Biochemist: What surface of the target does the binder cover?

Structural biologist: A largely hydrophobic stretch of strands and neighbouring helices on a PHB depolymerase family esterase from Alphaproteobacteria. The 65-residue minibinder meets it with two strands and two helices. All structures and binding effects here come from computation, not measurement.

Biochemist: The target sequence is: MRDFREVLTRLQSLRSKFEHLLTSVRERAARSRVVPRGPTRLRELTGFGTNPGKLRMFAYAPEHMPPKAPLVIALHGCTQTSDEFDHGTGWSSLADRLGFAVVYPQQQPAKNPKNCFSWFLPSDSARGHGEALSIREMVEHAITTFAADRSKVFVTGFSAGGGMASVMLATYPEVFAGGALIAGLPRGTMPRRRLVIALEQPPDIAGHGRKSQSGMGPVIRS

The starting binder is: MEQIIIKYNGMTLVFNEDLSEDSIEILAAALLEKNMESGYSEEERKKEKDDVFKMLKEVREKLEE

Computed backbone of the complex, before any changes:
Amino acid sequence: MRDFREVLTRLQSLRSKFEHLLTSVRERAARSRVVPRGPTRLRELTGFGTNPGKLRMFAYAPEHMPPKAPLVIALHGCTQTSDEFDHGTGWSSLADRLGFAVVYPQQQPAKNPKNCFSWFLPSDSARGHGEALSIREMVEHAITTFAADRSKVFVTGFSAGGGMASVMLATYPEVFAGGALIAGLPRGTMPRRRLVIALEQPPDIAGHGRKSQSGMGPVIRS
Amino acid sequence: MEQIIIKYNGMTLVFNEDLSEDSIEILAAALLEKNMESGYSEEERKKEKDDVFKMLKEVREKLEE
């Protein structure tokens, strides 16, 4: 019979496994910063909606995309372009292997000189407005264009793109099956219920949760 | 619907549904955004994604116990 203390011990064991991965990642990150160069794989899409955030829309889909494939929205960081983000991350290469489409919303220097998504501005981060609405319009356009599965839409982003991914998850929670915020400042979301697992800091073992099934208990951090 | 949020070293992974195979596969790949300028080979990036993918599957199993 599993209890809350046992769940915490198992999650702390996962933290130990992550220490090896983290060490390897940190050592590699310290050695080099090189953005790969190669032919552009993305095409620009236009006419995807009213676009009040004045963003550009780039996309990649494998030539033989399966029906009802997933859709990934990939939001670049400050100073980056969609092409640089694709080359650096390899999302399009992964899309070739796994069969999904990727959309890369792109900020414009004329609107933001550092080329950052404006996730902190209310005019760009509220449902139905600005960049948030532009990105939502891109999702709908991409679902139609690529015959993507509406139930398998994901949003990801790095730095300011992570901030905007957080905005999208908060303002359009019905649109996304999930998302990833990488080195970004999360914006709160209000789901009906949630479980938060934080692997950065082990909680004390309290010995409660005797009746809980998996995933229940006060491990939650937000 | 219940949301599961996993926070790890500057990453926040959000699952608005159960940890489905597609969500684990795609969101584990977002780790590569953190290391995009590291000089990692495609093989090294795949290995790291596969390691995170395996970890997320273990989390799913433990939450279901």
């Amino acid at each position: 019979m599993r209890d809350f203390r046992e769940v915490l011990t198992r999650l702390q064991s996962l933290r130990s496994k992550f220490e090896h991965l983290l060490t390897s990642v940190r050592e590699r990150a310290a050695r080099s910063r090189v953005v790969p160069r190669g032919p552009t794989r993305l095409r620009e899409l236009t006419g995807f909606g009213t676009n009040p955030g004045k963003l550009r829309m780039f996309a990649y889909a494998p030539e033989h995309m399966p029906p009802k494939a997933p859709l990934v929205i990939a939001l670049h960081g400050c100073t980056q372009t969609s092409d640089e983000f694709d080359h650096g991350t390899g999302w399009s290469s992964l899309a070739d292997r796994l069969g999904f489409a990727v959309v890369y919303p792109q900020q414009q220097p004329a609107k933001n000189p550092k080329n950052c998504f404006s996730w902190f501005l209310p005019s760009d981060s509220a449902r139905g407005h600005g960049e948030a609405l532009s990105i939502r319009e891109m999702v709908e356009h991409a679902i139609t264009t690529f015959a993507a599965d509406r139930s398998k839409v994901f949003v990801t982003g790095f730095s300011a793109g992570g901030g905007m991914a957080s905005v999208m998850l908060a303002t359009y929670p019905e649109v996304f099956a999930g998302g990833a915020l990488i080195a970004g400042l999360p914006r709160g979301t209000m789901p009906r219920r949630r479980l938060v697992i934080a692997l950065e800091q082990p909680p004390d073992i309290a010995g409660h949760g005797r009746k809980s099934q998996s995933g229940m208990g006060p491990v939650i951090r937000s | 619907m219940e949301q599961i949020i996993i926070k790890y070293n500057g990453m926040t992974l959000v699952f608005n549904e159960d940890l489905s195979e597609d969500s684990i596969e795609i969101l584990a790949a977002a780790l590569l955004e953190k290391n995009m300028e590291s000089g990692y080979s495609e093989e090294e990036r795949k290995k790291e994604k596969d390691d995170v993918f395996k970890m997320l599957k273990e989390v799913r199993e433990k939450l279901e116990e």

Each step is compared with the parent sequence, the best so far. What does Y8E+E33Q do?

Structural biologist: It is expected to hurt badly. In the parent, binder Y8 lies against target F18 and L199, while E33 hydrogen-bonds to target W91 and T156. The variant has no reliable pose. Losing the ring or the carboxylate could be responsible.

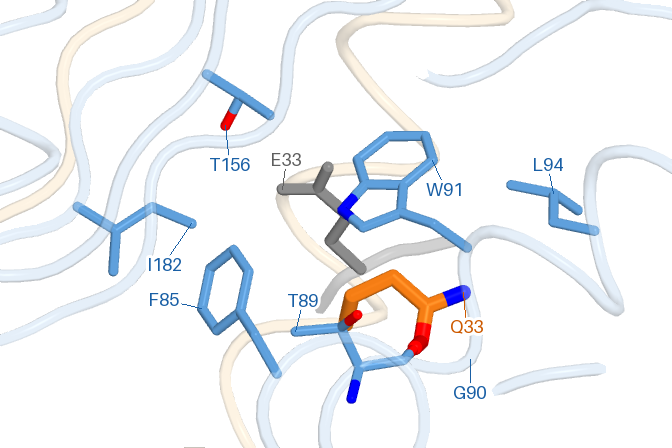
E33Q near target T89, W91 and T156, with the old side chain gray, the new one orange and target residues blue. These views use one predicted model apiece and draw its polar contacts as dashes; the text goes by what most predictions agree on, which may be fewer bonds.

Biochemist: And I4V+E64R?

Structural biologist: Predicted affinity falls steeply, and the binder's placement becomes uncertain. Its I4 only grazes target L195, as its E64 does target R2. Such faint contacts don't explain the loss.

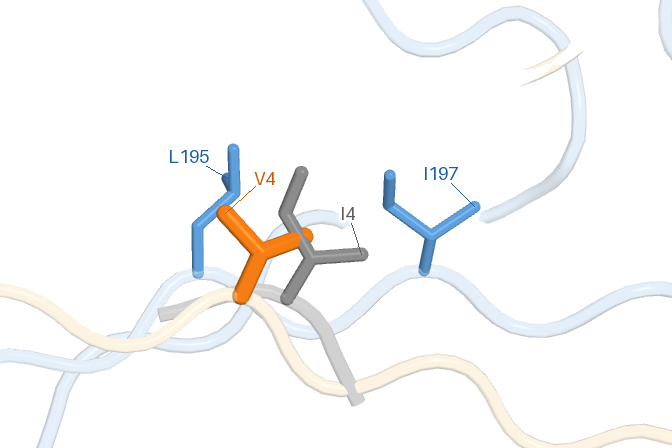
I4V beside target L195 and I197.

Biochemist: What about E37V+E48Q?

Structural biologist: That is predicted to be very harmful, with no dependable pose. Binder E37 has no lasting target contact, and E48 rests on target L21. Both swaps remove negative charge, but the contacts offer no clear cause.

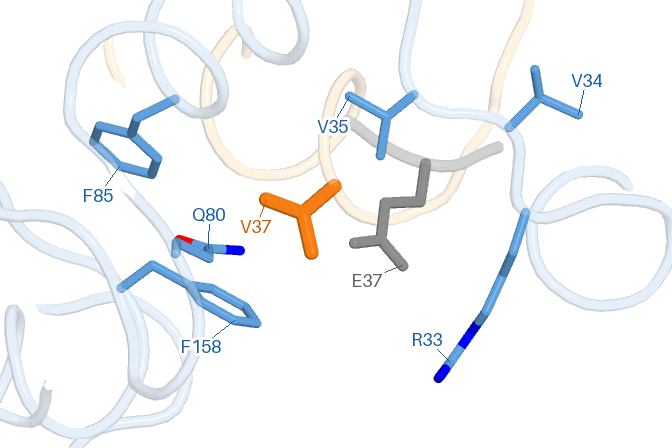
E37V with target Q80, F85 and F158.

Biochemist: How does L27D+K62P fare?

Structural biologist: It is expected to hurt greatly. Binder L27 sits against target F154, G178 and G179, and K62 against target R10; the variant finds no convincing position. Aspartate brings charge to a nonpolar patch and proline disrupts helices, so either is a plausible cause.

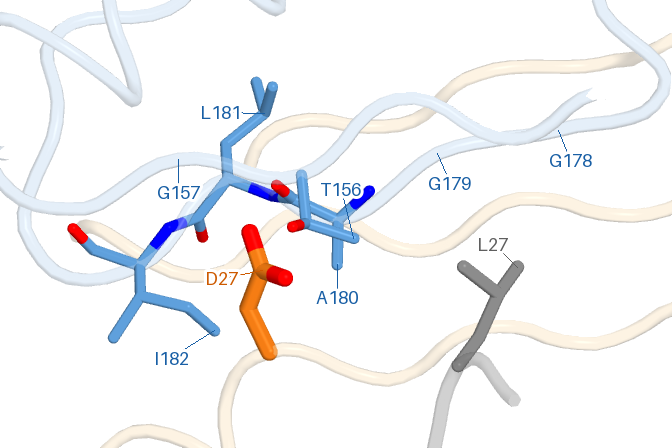
L27D near target G178, G179 and A180.

Biochemist: Next is M11I+K62E.

Structural biologist: Predicted affinity drops sharply. Binder M11, on the second strand, loses its modelled seat on target I182 as the pose becomes unreliable. Branched isoleucine may fit poorly there. Glutamate at 62 would seem to suit target R10, so simple charge pairing doesn't explain this.

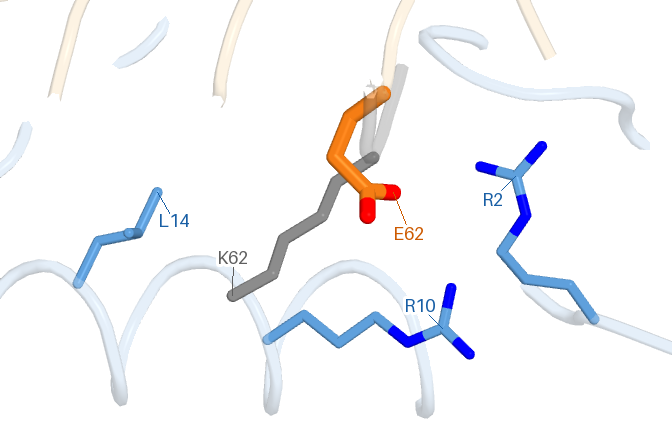
K62E with target R2, R10 and L14.

Biochemist: What happens with L13T+V14T?

Structural biologist: The pair is predicted to be severely harmful. Binder L13 covers target A180, while V14 touches target L169 and pairs its backbone with G179. No trustworthy pose remains. Threonine suits strands, but its hydroxyl probably suits these greasy contacts less well.

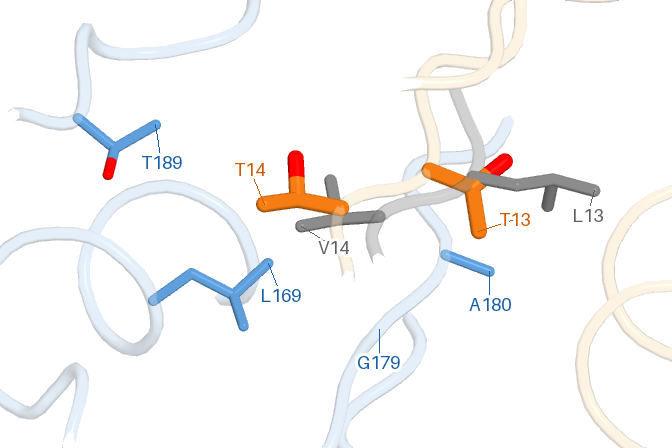
L13T+V14T beside target L169, G179 and A180.

Biochemist: And E17D+V59I?

Structural biologist: This is expected to help, and both swaps enter the parent sequence. Binder loop residue 17 brushes target A177 before and after. Position 59, on the second helix, trades a light touch on target L14 for one on L199, staying near I197. Binder I5 also gains contact with target R194. These small changes don't identify which swap matters.

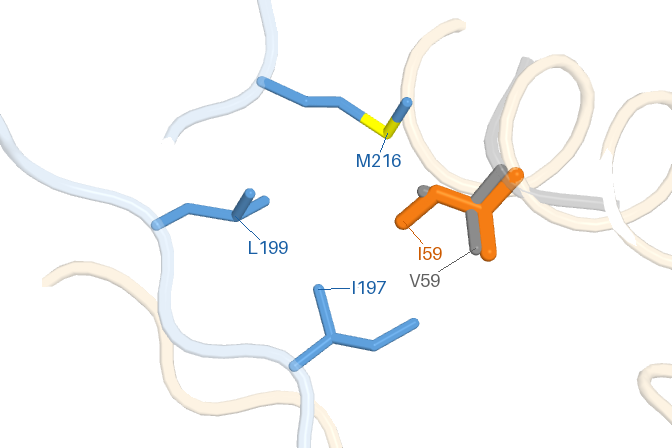
V59I near target I197 and L199.

Biochemist: What does I5N+Y40E do?

Structural biologist: Predicted affinity falls a long way. Binder N5 keeps the backbone hydrogen bonds to target L195 and I197 but loses isoleucine's packing on V196. Position 40 has no stable contact either way. The pose moves, and binder E33 leaves target G157. Backbone pairing may need hydrophobic support.

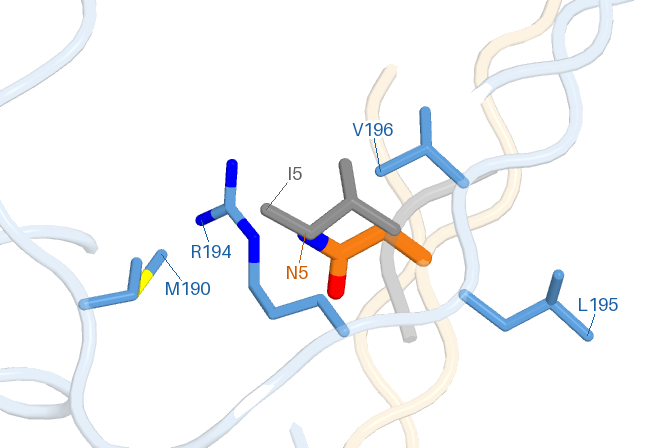
I5N with target R194, L195 and V196.

Biochemist: How about M11T+A29Y?

Structural biologist: It is expected to hurt. Binder T11 only skims target I182, where methionine packs against it. On the first helix, A29 sits against target W91, whereas Y29 reaches L94 and L98. The binder shifts and its E33 loses the hydrogen bond to W91, perhaps because tyrosine is too bulky.

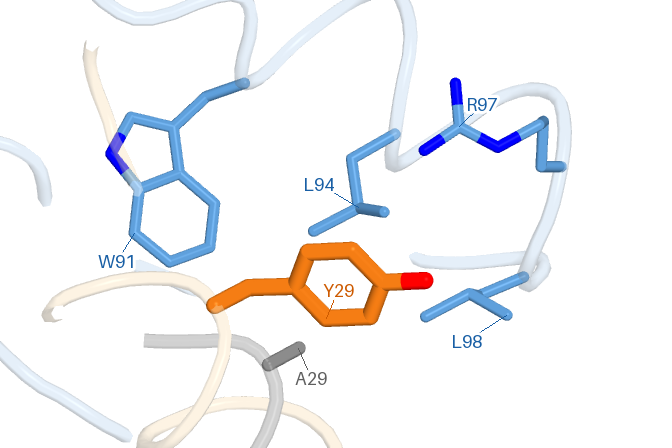
A29Y near target W91, L94 and L98.

Biochemist: And E33Q+I59P?

Structural biologist: That is predicted to be highly harmful, leaving no credible pose. In the parent, binder E33 hydrogen-bonds to target W91, T156 and the G157 backbone, and I59 lightly meets target I197 and L199. Glutamine again accompanies a large loss, but proline in the helix could suffice.

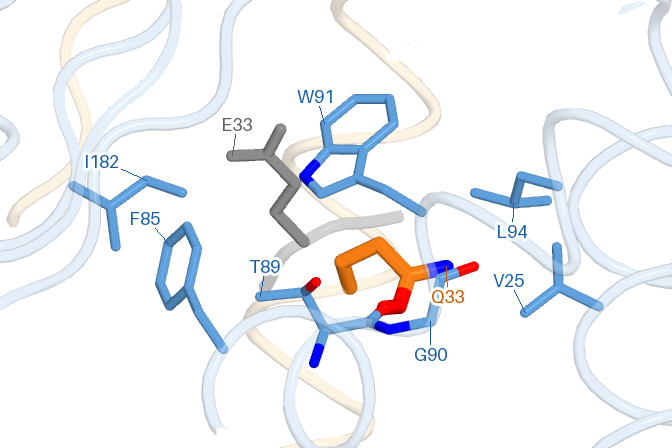
E33Q with target F85, T89 and W91.

Biochemist: What comes of A29S+D51F?

Structural biologist: Predicted affinity rises, so both swaps are kept. Binder S29 stays small and still touches target W91. D51 has no regular partner, whereas F51 lies against target L14 and R15, and binder I59 now settles onto target I197. Added hydrophobic contact plausibly outweighs losses along the first strand, though serine may contribute too.

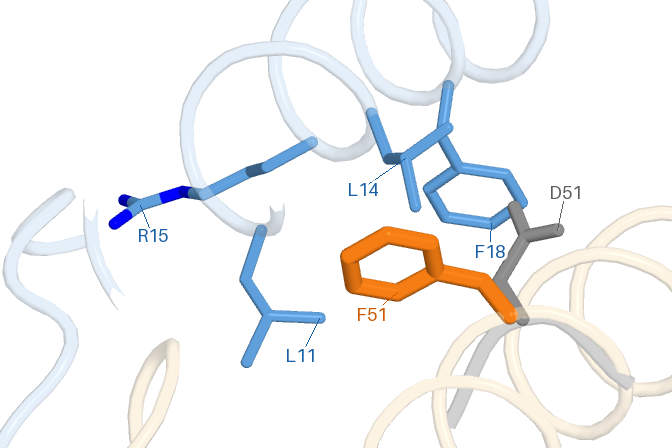
D51F near target L14, R15 and F18.

Biochemist: What about N9V+L27F?

Structural biologist: It is expected to hurt considerably. Binder loop position 9 goes from grazing target P191, R192 and R194 to grazing E200. F27 keeps leucine's contacts and adds target A180, but the pose shifts. The ring may crowd the site, or valine may strain the turn.

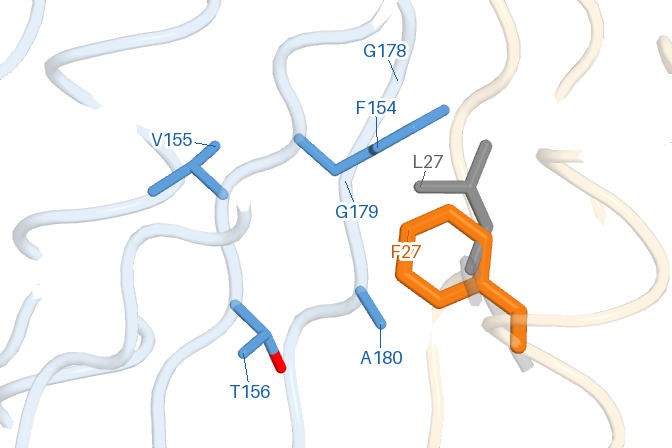
L27F with target F154, G179 and A180.

Biochemist: And L32S+M55K?

Structural biologist: This is predicted to be helpful and gives a new parent sequence. Binder L32 leans on target T89, W91 and L94; S32 keeps T89 and hydrogen-bonds to its backbone. M55 touches target L11 and L195, while K55 lies on L199. The pose adjusts, bringing binder I4 onto target L195 and I6 onto L199. The new bond or the closer strand packing could explain the gain.

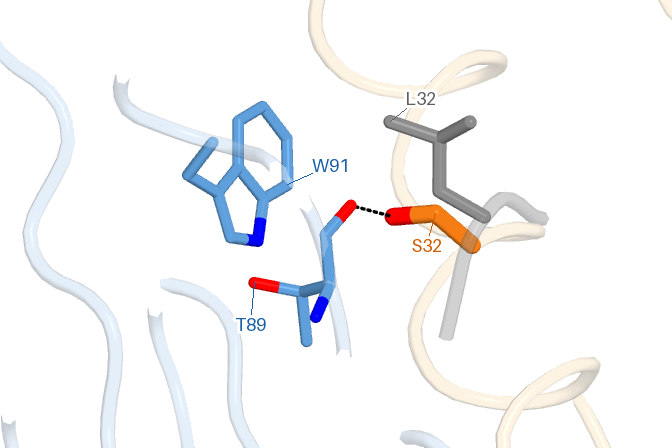
L32S beside target T89 and W91.

Biochemist: How does V14T+E37M do?

Structural biologist: Predicted affinity falls heavily. Binder T14 retains valine's contacts with target L169 and G179, and M37 gains target F158, although binder I4 loses target L195. The contacts explain little. Both variants carrying V14T fare badly, suggesting a hydroxyl is unwelcome there, but neither isolates it.

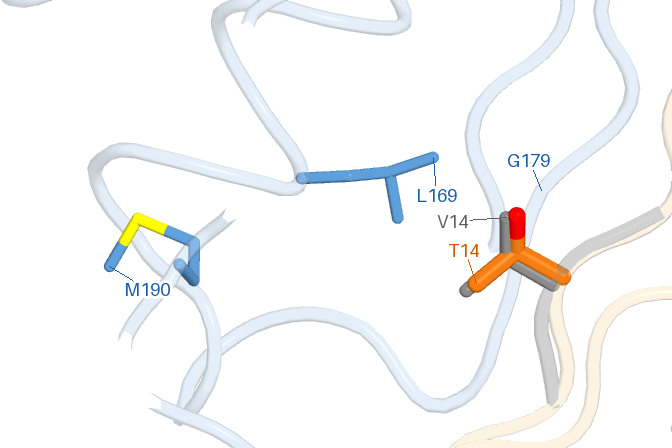
V14T with target L169, G179 and M190.

Biochemist: What does E33R+K34R do?

Structural biologist: It is expected to hurt. Binder R33 gives up glutamate's hydrogen bonds to target W91, T156 and G157, bonding instead to the G90 backbone and approaching the like charge of target R97. Binder position 34 stays on target I182, so the charge reversal seems the likelier cause.

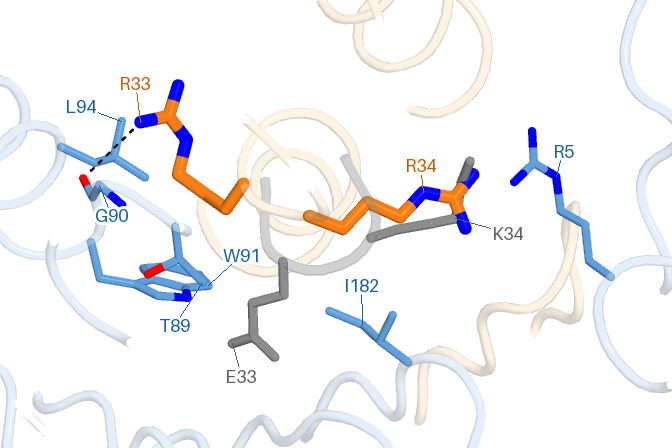
E33R+K34R near target G90, W91 and I182.

Biochemist: And M1R+E33M?

Structural biologist: Predicted affinity declines. The binder's first residue merely brushes target R193 in place of R192. Binder M33 fills much the same site as glutamate, against target F85, T89 and I182, but without its hydrogen bonds. Filling that space is apparently not enough.

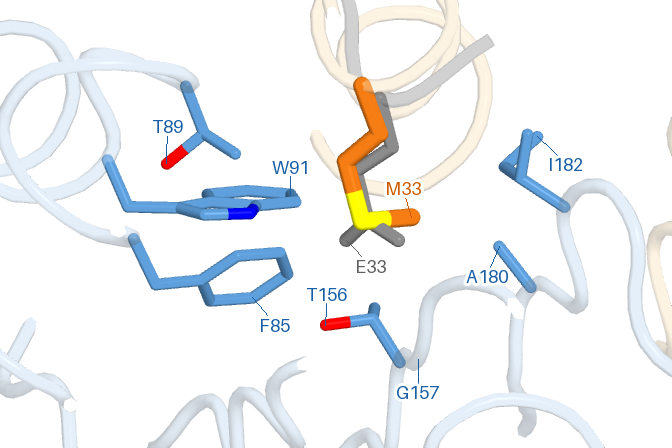
E33M with target F85, W91, T156 and G157.

Biochemist: What happens with I4N+I26Y?

Structural biologist: They are predicted to be very harmful. Binder I4 rests on target L195, and I26 nestles among target P70, V72, W91, F100 and F154. The variant cannot be placed with confidence. Tyrosine may overfill that pocket, while asparagine removes hydrophobic surface from the strand.

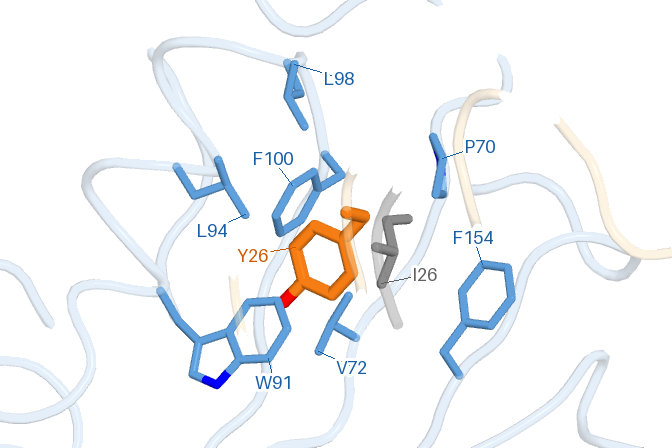
I26Y among target P70, V72, W91, F100 and F154.

Biochemist: And F15V+A30E?

Structural biologist: That is expected to hurt severely, with no settled pose. Binder F15 lightly touches target A177 and G178, and A30 faces target W91, T156, A180 and I182. Glutamate may be too large and charged for that gap, and losing phenylalanine might weaken the binder's own fold.

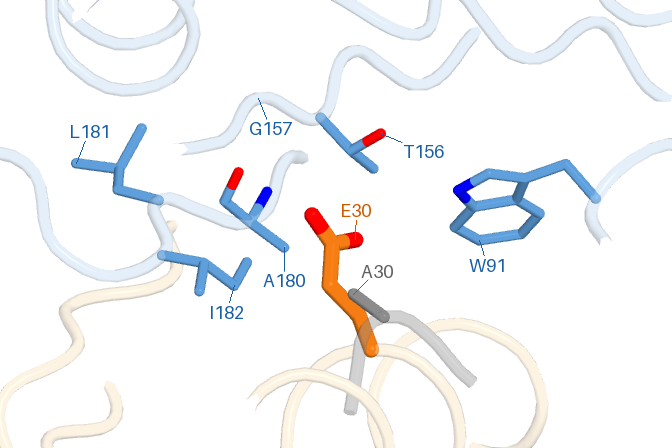
A30E near target W91, T156, A180 and I182.

Biochemist: Which design comes out best overall?

Structural biologist: The one carrying E17D+V59I, A29S+D51F and L32S+M55K. Its predicted binding is far better than the start's, and its interface is modelled confidently.

Its sequence is: MEQIIIKYNGMTLVFNDDLSEDSIEILASALSEKNMESGYSEEERKKEKDFVFKKLKEIREKLEE

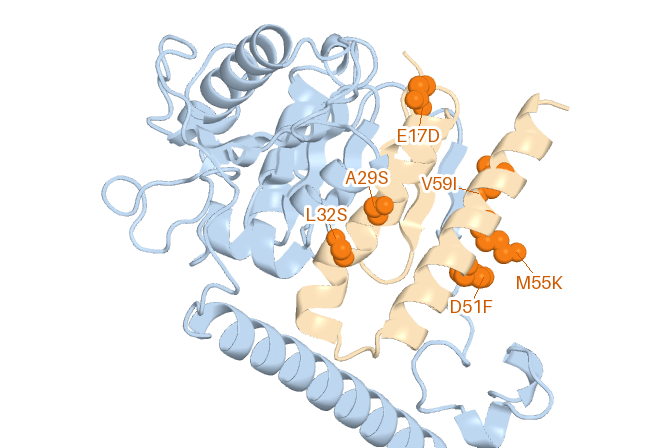
The final complex, with the target pale blue, the binder pale orange and side chains that differ from the start as orange spheres.

Biochemist: So what does this target want from a binder?

Structural biologist: The predictions favor strand pairing backed by hydrophobic side chains. Binder positions 3, 5 and 7 hydrogen-bond to the target backbone along R192 to L199, and 10, 12, 14 and 16 along F176 to A183. Binder I4, I5, I6, Y8, M11, L13 and V14 supply nonpolar packing.

On the first helix, they favor aliphatic I26 and L27 against target F154, small residues at 29 and 30 near target W91, and serine at 32 for the target's T89 backbone. Glutamate at 33, bonding to target W91, T156 and G157, is preferred to every alternative tried. Binder D22 adds a salt bridge to target K152. On the second helix, F51 ends up against target P202, K55 against L199 and I59 against I197.

The predictions disfavor polar replacements for the strands' hydrophobic residues, aromatic rings at 26, 27 or 29, acids at 27 or 30, and proline in the second helix. Since every swap comes with a partner, each preference remains an inference.